Interviewer: Which target is this, and what does the design start from?

Designer: The target is a DUF6197 family protein from Nonomuraea, and the binder is a 66-residue minibinder built mostly from strands. Structures and binding effects alike are computed with models here, not measured, so whether any of these designs really binds is unknown.

Target sequence: MATLDTAEIRRKTAELLRQRGWIRDDYLADSGTPTEGKLCMVEAIGQAAGLPPLSLVNGSRRVAMQNDPALHEQYQAVINTVIELATALGQPKTSIQTPMDWLLDWNDDTARTVDEVLAALEGQAV

Starting binder sequence: PDEDFEILFFKADDDGNALFIVRVGDEEFTIYFEYDKDEDEVLIEIYDENGNIVSFFVIDIPLEDQ

In silico complex, binder last:
């Protein structure tokens, strides 16, 4: 596992969601620690890729990841994974939202069960 | 005739967000403008046609009405 590919990140994300639980309308549940609470699909992708918890919650932190030589590759792998998933789930090429914001909205407003999120991550039709 | 730059698609919303899809030579780029109302800033994200991040930065919006 020297390279961060999207398939491996997607498998790890599914494992995180199965172990910790899935949440809507928040990145991470308030459970006292960032490694034990429920997480949304996007936060799980970030943690599966090796980013610190809550690295994706705003533009400032995303710019910091892009510019940090220690985290830049993990951040690009997260972006590639998010684009792949949003495309597969039907994001139009002409959507005004970034792939990350579109996928967040899908997690919060369209997905109804964790099984739908897991199916998307594992390449199954949803 | 082409000047090496062409806007293939443009869309904007009422919240100050915009999307451009452009061609520069043989390459296509997607450019997102994301307005942060609370900070009066625009986050700009540029992706190549393979999804790689080309550029990612923030610019401040000048306040003219105050």

Interviewer: How does the starting design sit?

Designer: It covers two neighboring surfaces. The binder's first three strands lie along a target loop, Lys93 to Thr98, and the start of the helix after it. There the binder's Phe9 packs on target Thr94, Asp13 and Asn17 on Ile96, Leu19 on both, and Tyr32 on Ile96 through Pro99. The binder's Glu28 forms a salt bridge with target Lys93, while its Glu34 sits near target Asp101, a like charge. The rest faces target helices: the binder's Tyr47 packs on Ile79 and Ile83, Ile53 on Gln66, Tyr75, Gln76 and Ile79, and Phe56 on Arg62, Val63, Gln66 and Tyr75.

Interviewer: Take F9Y first, on strand 1. What does the hydroxyl do?

Designer: Phe9 packs on target Thr94. The mutation is predicted to be harmless, neither gain nor loss, so the starting design stays the running best. Tyr9 keeps the same contact, probably because the two side chains share an aromatic ring of similar size.

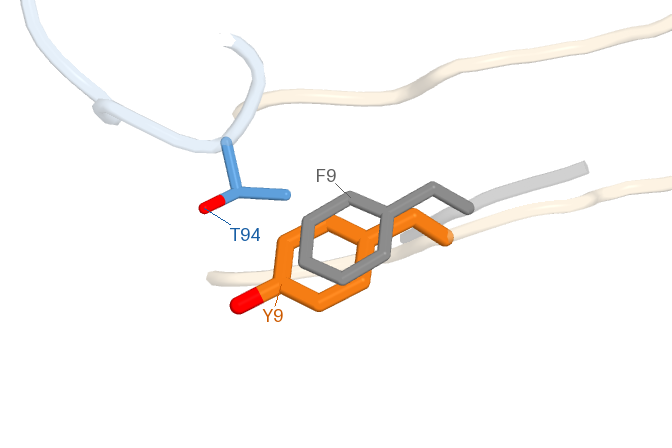
Close-up of F9Y beside target Thr94, with the old side chain in gray, the new one in orange and the target in blue. In every panel, a dashed line is a polar contact in that particular model; a bond that most other predictions lack is treated as absent in the text.

Interviewer: Now F56D/V58I, both on strand 5. What is at stake?

Designer: Phe56 lies across target Arg62, Val63, Gln66 and Tyr75, while Val58 only grazes Val63. The pair is predicted to be helpful and becomes the running best. Asp56 keeps contact with target Val63 and Gln66 only, but Ile58 now packs on Gly59, Ser60 and Val63, and the binder's Leu43 gains Gly59. The slightly larger Ile58 plausibly fills that surface better, though the pair doesn't show which mutation matters more.

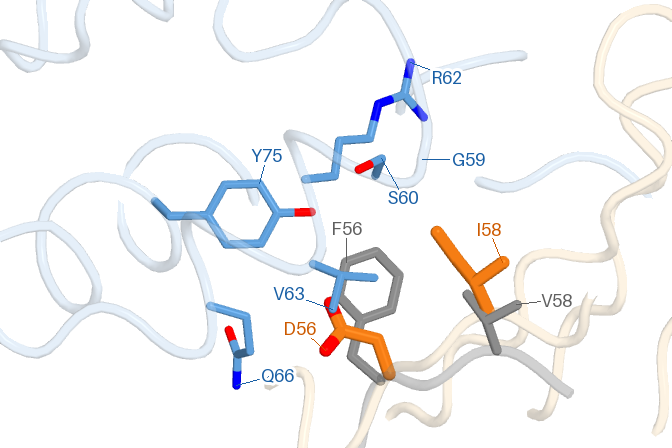
Close-up of F56D and V58I with target residues Gly59, Ser60, Arg62, Val63, Gln66 and Tyr75.

Interviewer: What about L19M, on strand 2?

Designer: Leu19 packs on target Thr94 and Ile96. Swapping it is predicted to be harmless, and the running best is unchanged. Met19 holds both contacts, which fits one flexible, greasy side chain standing in for another of similar size.

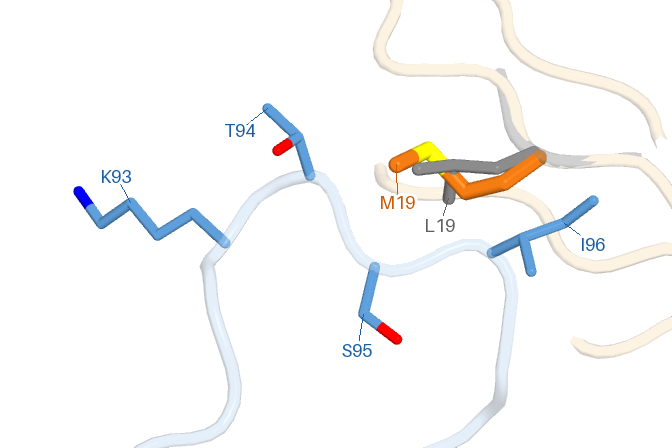
Close-up of L19M with target residues Lys93, Thr94, Ser95 and Ile96.

Interviewer: The next candidate is I21V/L43Y, on strands 2 and 4. What do those residues touch?

Designer: Ile21 lightly touches target Lys93, and Leu43 packs on Gly59. Together the mutations are predicted to be harmful, so neither is kept. The model places neither Val21 nor Tyr43 with confidence. Val21 is smaller and Tyr43 much bulkier than what they replace, so either could upset the fit; the pair can't say which does.

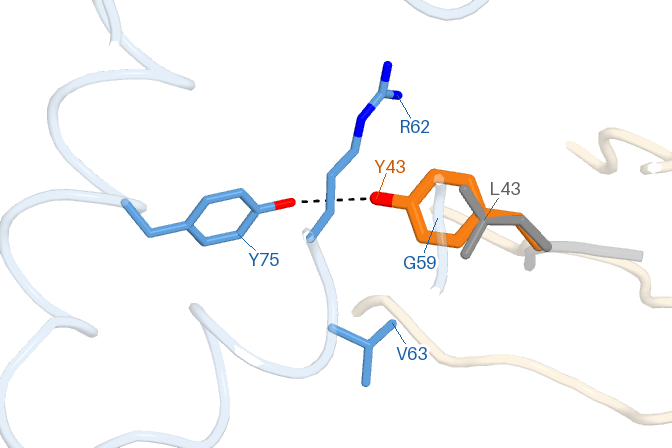
Close-up of L43Y with target residues Gly59, Arg62, Val63 and Tyr75.

Interviewer: A18F puts a large ring on strand 2. Does it find anything to hold?

Designer: Ala18 has only a marginal contact with target Ile96. The mutation is predicted to be harmless, and the running best stands. Phe18 still makes only a slight contact with Ile96, so the added bulk probably points largely away from the target.

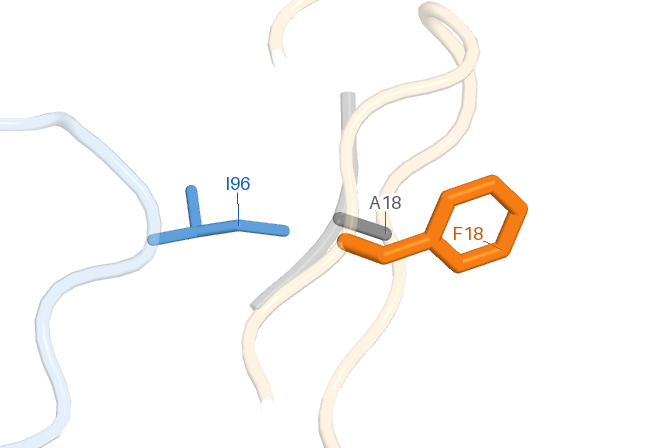
Close-up of A18F near target Ile96.

Interviewer: Then K11R/E45D, two charged residues that each keep their sign. What do they do before the change?

Designer: Lys11, on strand 1, brushes target Thr94 and Ile96. Glu45, on strand 4, lightly touches Arg62, Tyr75 and Thr98. This candidate is predicted to be harmful and is dropped. Arg11 actually gains contacts, a side-chain hydrogen bond to the backbone of Thr94 and packing on Ile96, whereas Asp45 keeps only a faint touch on Thr98. The shorter Asp45 may reach too little of the target, but that remains a suspicion, since the two mutations come together.

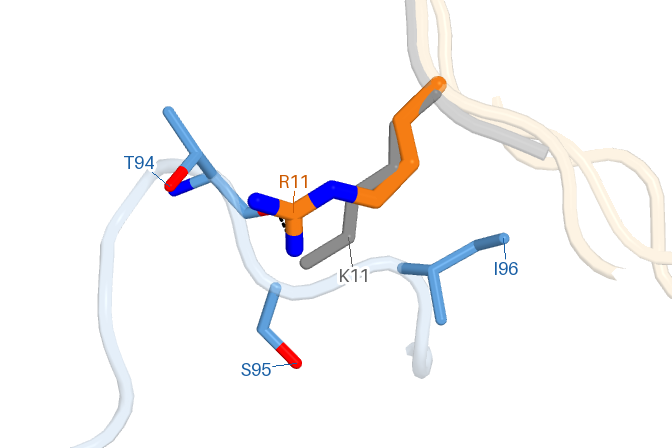
Close-up of K11R with target residues Thr94, Ser95 and Ile96.

Interviewer: F9Y comes back, now with Y47F on strand 4. What does Tyr47 hold?

Designer: Tyr47 packs on target Ile79 and Ile83, and Phe9 is still on Thr94. The combination is predicted to be harmful, so the running best keeps Phe9 and Tyr47. Both new side chains preserve those contacts; the one listed loss is a hydrogen bond from the backbone of the binder's Ile53 to target Gln66. F9Y alone was harmless in the starting design, which turns suspicion toward Y47F without proving it.

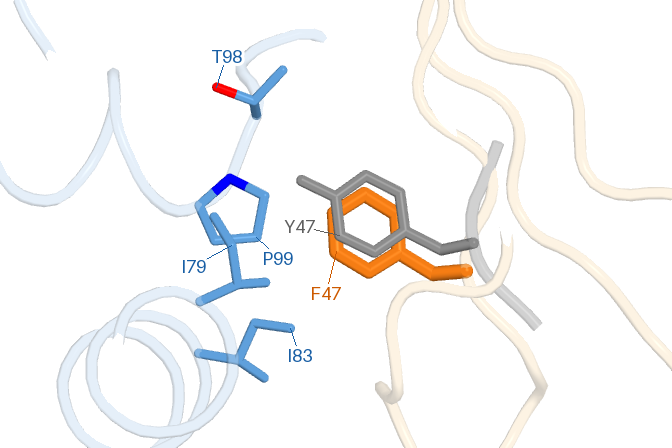
Close-up of Y47F with target residues Ile79, Ile83, Thr98 and Pro99.

Interviewer: And F9H/E45M?

Designer: Phe9 packs on target Thr94, and Glu45 has its light contacts with Arg62, Tyr75 and Thr98. The pair is predicted to be harmful and goes no further. Neither His9 nor Met45 gets a trustworthy placement. Met45 gives up a negative charge near target Arg62 and His9 is more polar than Phe9, so both are plausible causes.

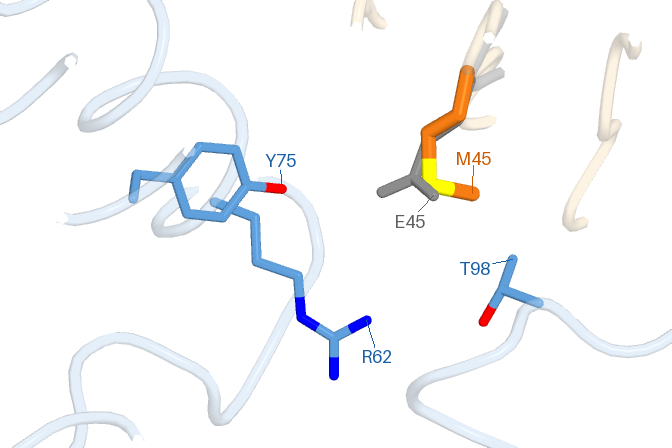
Close-up of E45M with target residues Arg62, Tyr75 and Thr98.

Interviewer: D13V stands alone, on strand 1. Is the charge doing anything there?

Designer: Asp13 packs on target Ile96, an odd-looking partner for an acid. Replacing it with valine is predicted to be harmful, and Asp13 stays. The model can't settle where Val13 goes. The result suggests that the acid's charge or polarity matters here, although its one listed contact, with a greasy residue, doesn't explain why.

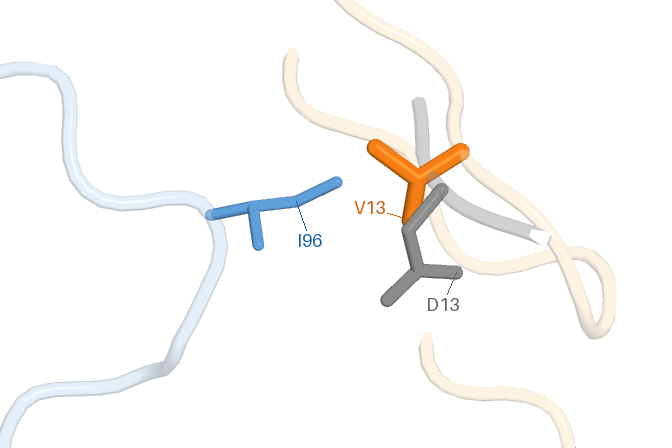
Close-up of D13V near target Ile96.

Interviewer: E34L/G51H removes the like charge near Asp101 and adds a side chain in a loop. What happens?

Designer: Glu34, on strand 3, sits close to target Asp101. Gly51 lightly touches Gln76, Ile79, Asn80 and Ile83. The candidate is predicted to be harmful, so both residues stay. Neither Leu34 nor His51 has a clear position. Gly51 lies close against the helix, so a bulky side chain may have little room, but E34L could share the blame.

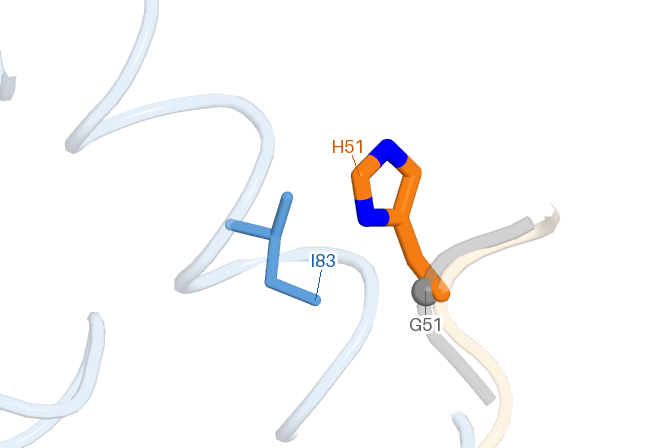
Close-up of G51H near target Ile83.

Interviewer: What about I53L, in the same loop?

Designer: Ile53 packs on target Gln66, Tyr75 and Ile79, and its backbone hydrogen-bonds to Gln66 and Gln76. The mutation is predicted to be helpful, and Leu53 joins the running best. Leu53 keeps Tyr75, Ile79 and the backbone bond to Gln76 but loses Gln66. Fewer contacts don't explain a gain; perhaps leucine's different branching simply suits the spot better.

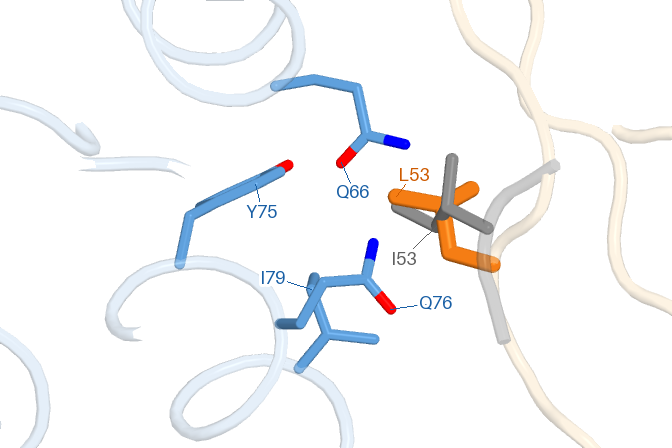
Close-up of I53L with target residues Gln66, Tyr75, Gln76 and Ile79.

Interviewer: Y32H trades a big ring for a smaller one on strand 3. What does Tyr32 cover?

Designer: It packs on target Ile96, Gln97, Thr98 and Pro99. The change is predicted to be helpful, and His32 is carried forward. Its side chain hydrogen-bonds to the backbone of Ile96 and Gln97 while packing on Thr98. Nearby, the binder's Glu34 and Glu41 gain hydrogen bonds to target Thr98 and Ser60, though Leu53 and Asn17 lose some contacts. The likely reason is that a smaller, polar ring suits a loop with exposed backbone.

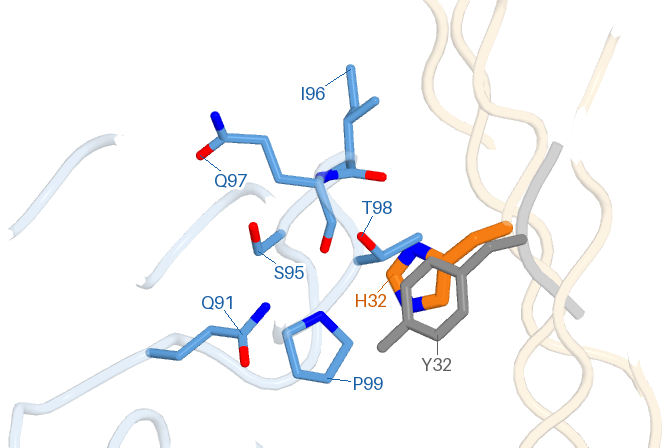
Close-up of Y32H with target residues Gln91, Ser95, Ile96, Gln97, Thr98 and Pro99.

Interviewer: G51F/L53V returns to the loop. What is there now?

Designer: Gly51 just grazes target Ile83, and Leu53 packs on Ile79. The pair is predicted to be severely harmful and is rejected. Neither Phe51 nor Val53 is placed with confidence. Phe51 may be too bulky and Val53 too short, and the data can't divide the damage between them.

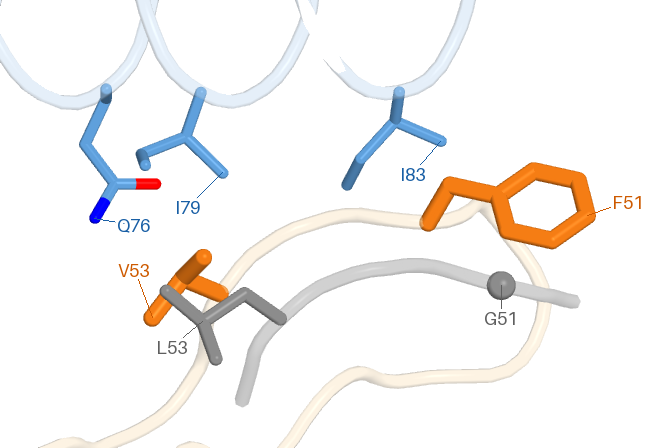
Close-up of L53V and G51F with target residues Gln76, Ile79 and Ile83.

Interviewer: T30S is a small change on strand 3. Does Thr30 touch the target at all?

Designer: Not steadily. The mutation is predicted to be harmless, and the running best keeps Thr30. Ser30 just reaches target Lys93; the binder's Ile21 and Glu28 gain contacts with that lysine, while Asp13 loses Ile96. Threonine and serine are both small and carry a hydroxyl, so a minor effect is unsurprising.

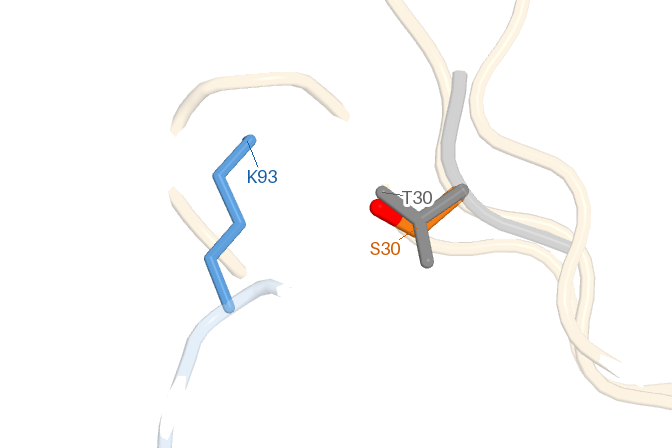
Close-up of T30S near target Lys93.

Interviewer: L43Y/Y47F pairs two mutations already seen in other company. What do the old residues hold now?

Designer: Leu43 packs on target Gly59, and Tyr47 on Ile83 and Pro99. Together the mutations are predicted to be harmful, so neither is adopted. Yet Tyr43 spreads over Gly59, Arg62 and Val63 and hydrogen-bonds to Tyr75, while Phe47 keeps its predecessor's contacts. The contacts look richer, so they don't explain the loss.

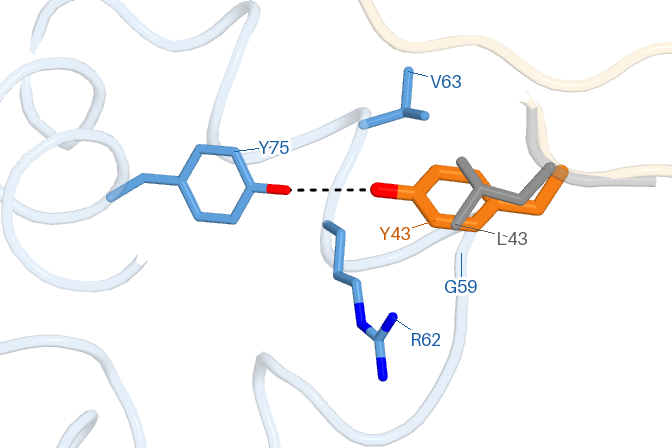
Close-up of L43Y with target residues Gly59, Arg62, Val63 and Tyr75.

Interviewer: Next, D13A/E45D. What is each acid doing?

Designer: Asp13 packs on target Ile96, and Glu45 on Thr98. The candidate is predicted to be severely harmful, and both acids stay. Ala13 and Asp45 barely reach those same residues, and hydrogen bonds from the binder's His32, Glu34 and Glu41 weaken or vanish. Both replacements are shorter, which plausibly costs contact. Losing Asp13's charge also fits the D13V result, but the share of each is unknown.

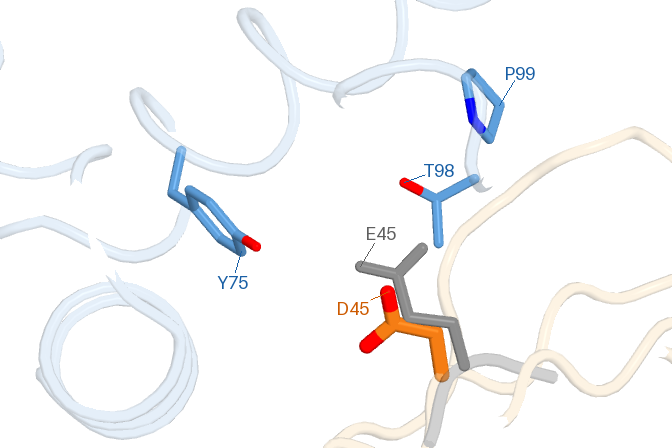
Close-up of E45D with target residues Tyr75, Thr98 and Pro99.

Interviewer: And L53F/D56S, in the loop and on strand 5?

Designer: Leu53 packs on target Ile79, and Asp56 on Val63 and Gln66. The pair is predicted to be harmless, leaving the running best as it is. Phe53 reaches Gln66, Tyr75 and Ile79, and Ser56 hydrogen-bonds to Gln66 through both side chain and backbone. The larger ring and the small polar residue seem to be tolerated together, though one could be masking the other.

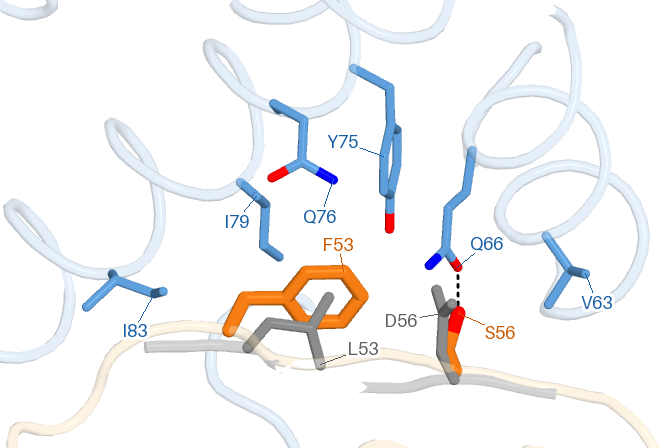
Close-up of L53F and D56S with target residues Val63, Gln66, Tyr75, Gln76, Ile79 and Ile83.

Interviewer: L43F/Y47I revisits strand 4 with different side chains. How does it compare?

Designer: Leu43 starts on target Gly59, and Tyr47 on Ile83 and Pro99. The pair is predicted to be helpful and becomes the running best. Phe43 packs on Gly59, Arg62 and Val63, and Ile47 keeps Ile83 and Pro99. The binder's His32 also gains Pro99, while Glu34, Glu41 and Glu45 lose contacts. A broad, nonpolar ring at 43 plausibly covers more of the helix, but the credit belongs to the pair.

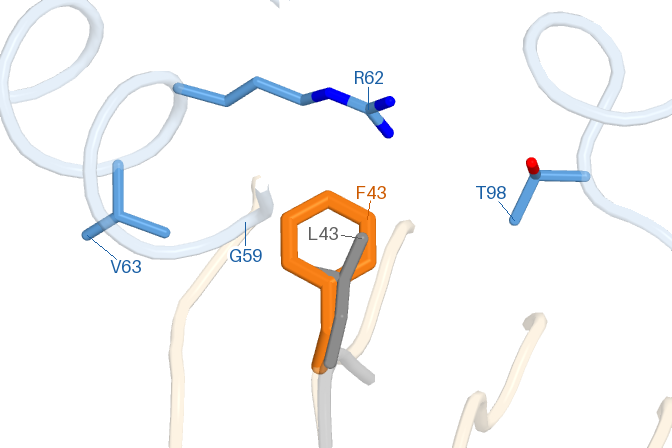
Close-up of L43F with target residues Gly59, Arg62, Val63 and Thr98.

Interviewer: What does F9Y/E45Y do to that?

Designer: Phe9 packs on target Thr94, and Glu45 lightly touches Ile79, Thr98 and Pro99. The candidate is predicted to be harmful, so the running best keeps both residues. Tyr9 stays on Thr94 and Tyr45 packs more fully on all three of Glu45's partners. More contact hasn't helped, and the contacts don't say why; the lost negative charge at 45 is one possibility.

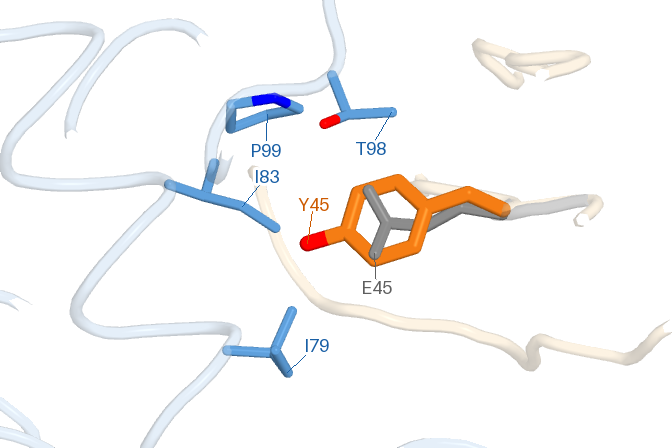
Close-up of E45Y with target residues Ile79, Ile83, Thr98 and Pro99.

Interviewer: So which design comes out on top?

Designer: The one carrying Y32H, L43F, Y47I, I53L, F56D and V58I. It is predicted to be far more helpful for binding than the starting design, and its modelled interface is confident.

Final binder sequence: PDEDFEILFFKADDDGNALFIVRVGDEEFTIHFEYDKDEDEVFIEIIDENGNLVSDFIIDIPLEDQ

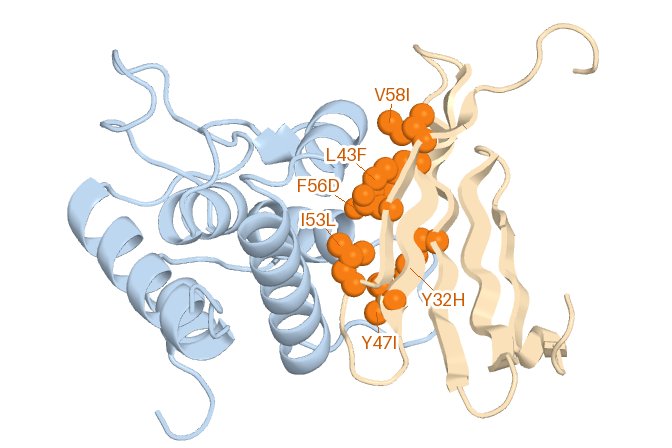
The whole final complex, target in pale blue and binder in pale orange, with side chains that differ from the start as orange spheres.

Interviewer: What does this target want from a binder?

Designer: Along the target's loop, the predictions favor a flexible, greasy side chain at binder position 19, against Thr94 and Ile96, where leucine and methionine do equally well. An aromatic at 9 suits Thr94, and phenylalanine and tyrosine are interchangeable there in the starting design. Position 13 favors aspartate: valine alone is harmful, and alanine fails in a pair. Position 32 favors histidine, small and polar enough to bond with the loop's backbone. Glu28, never varied, offers a charge partner for target Lys93.

Against the helices, the best design uses phenylalanine at 43, over Gly59, Arg62 and Val63, with isoleucine at 47, on Ile83 and Pro99. That advice holds for the pair: tyrosine at 43 and phenylalanine at 47 appear only in harmful combinations. Position 53 favors leucine over isoleucine, and phenylalanine is tolerated alongside D56S. On strand 5, aspartate at 56 and isoleucine at 58 work together beside Gln66 and the Gly59 to Val63 stretch.

As for what to avoid, the predictions speak against removing the acid at 13. They also give reason for caution about adding bulk at Gly51 or replacing Glu45, since every candidate that does either is harmful, though always with a second mutation present. And extra contacts alone are a poor guide: several candidates gain them and are still predicted to bind less well.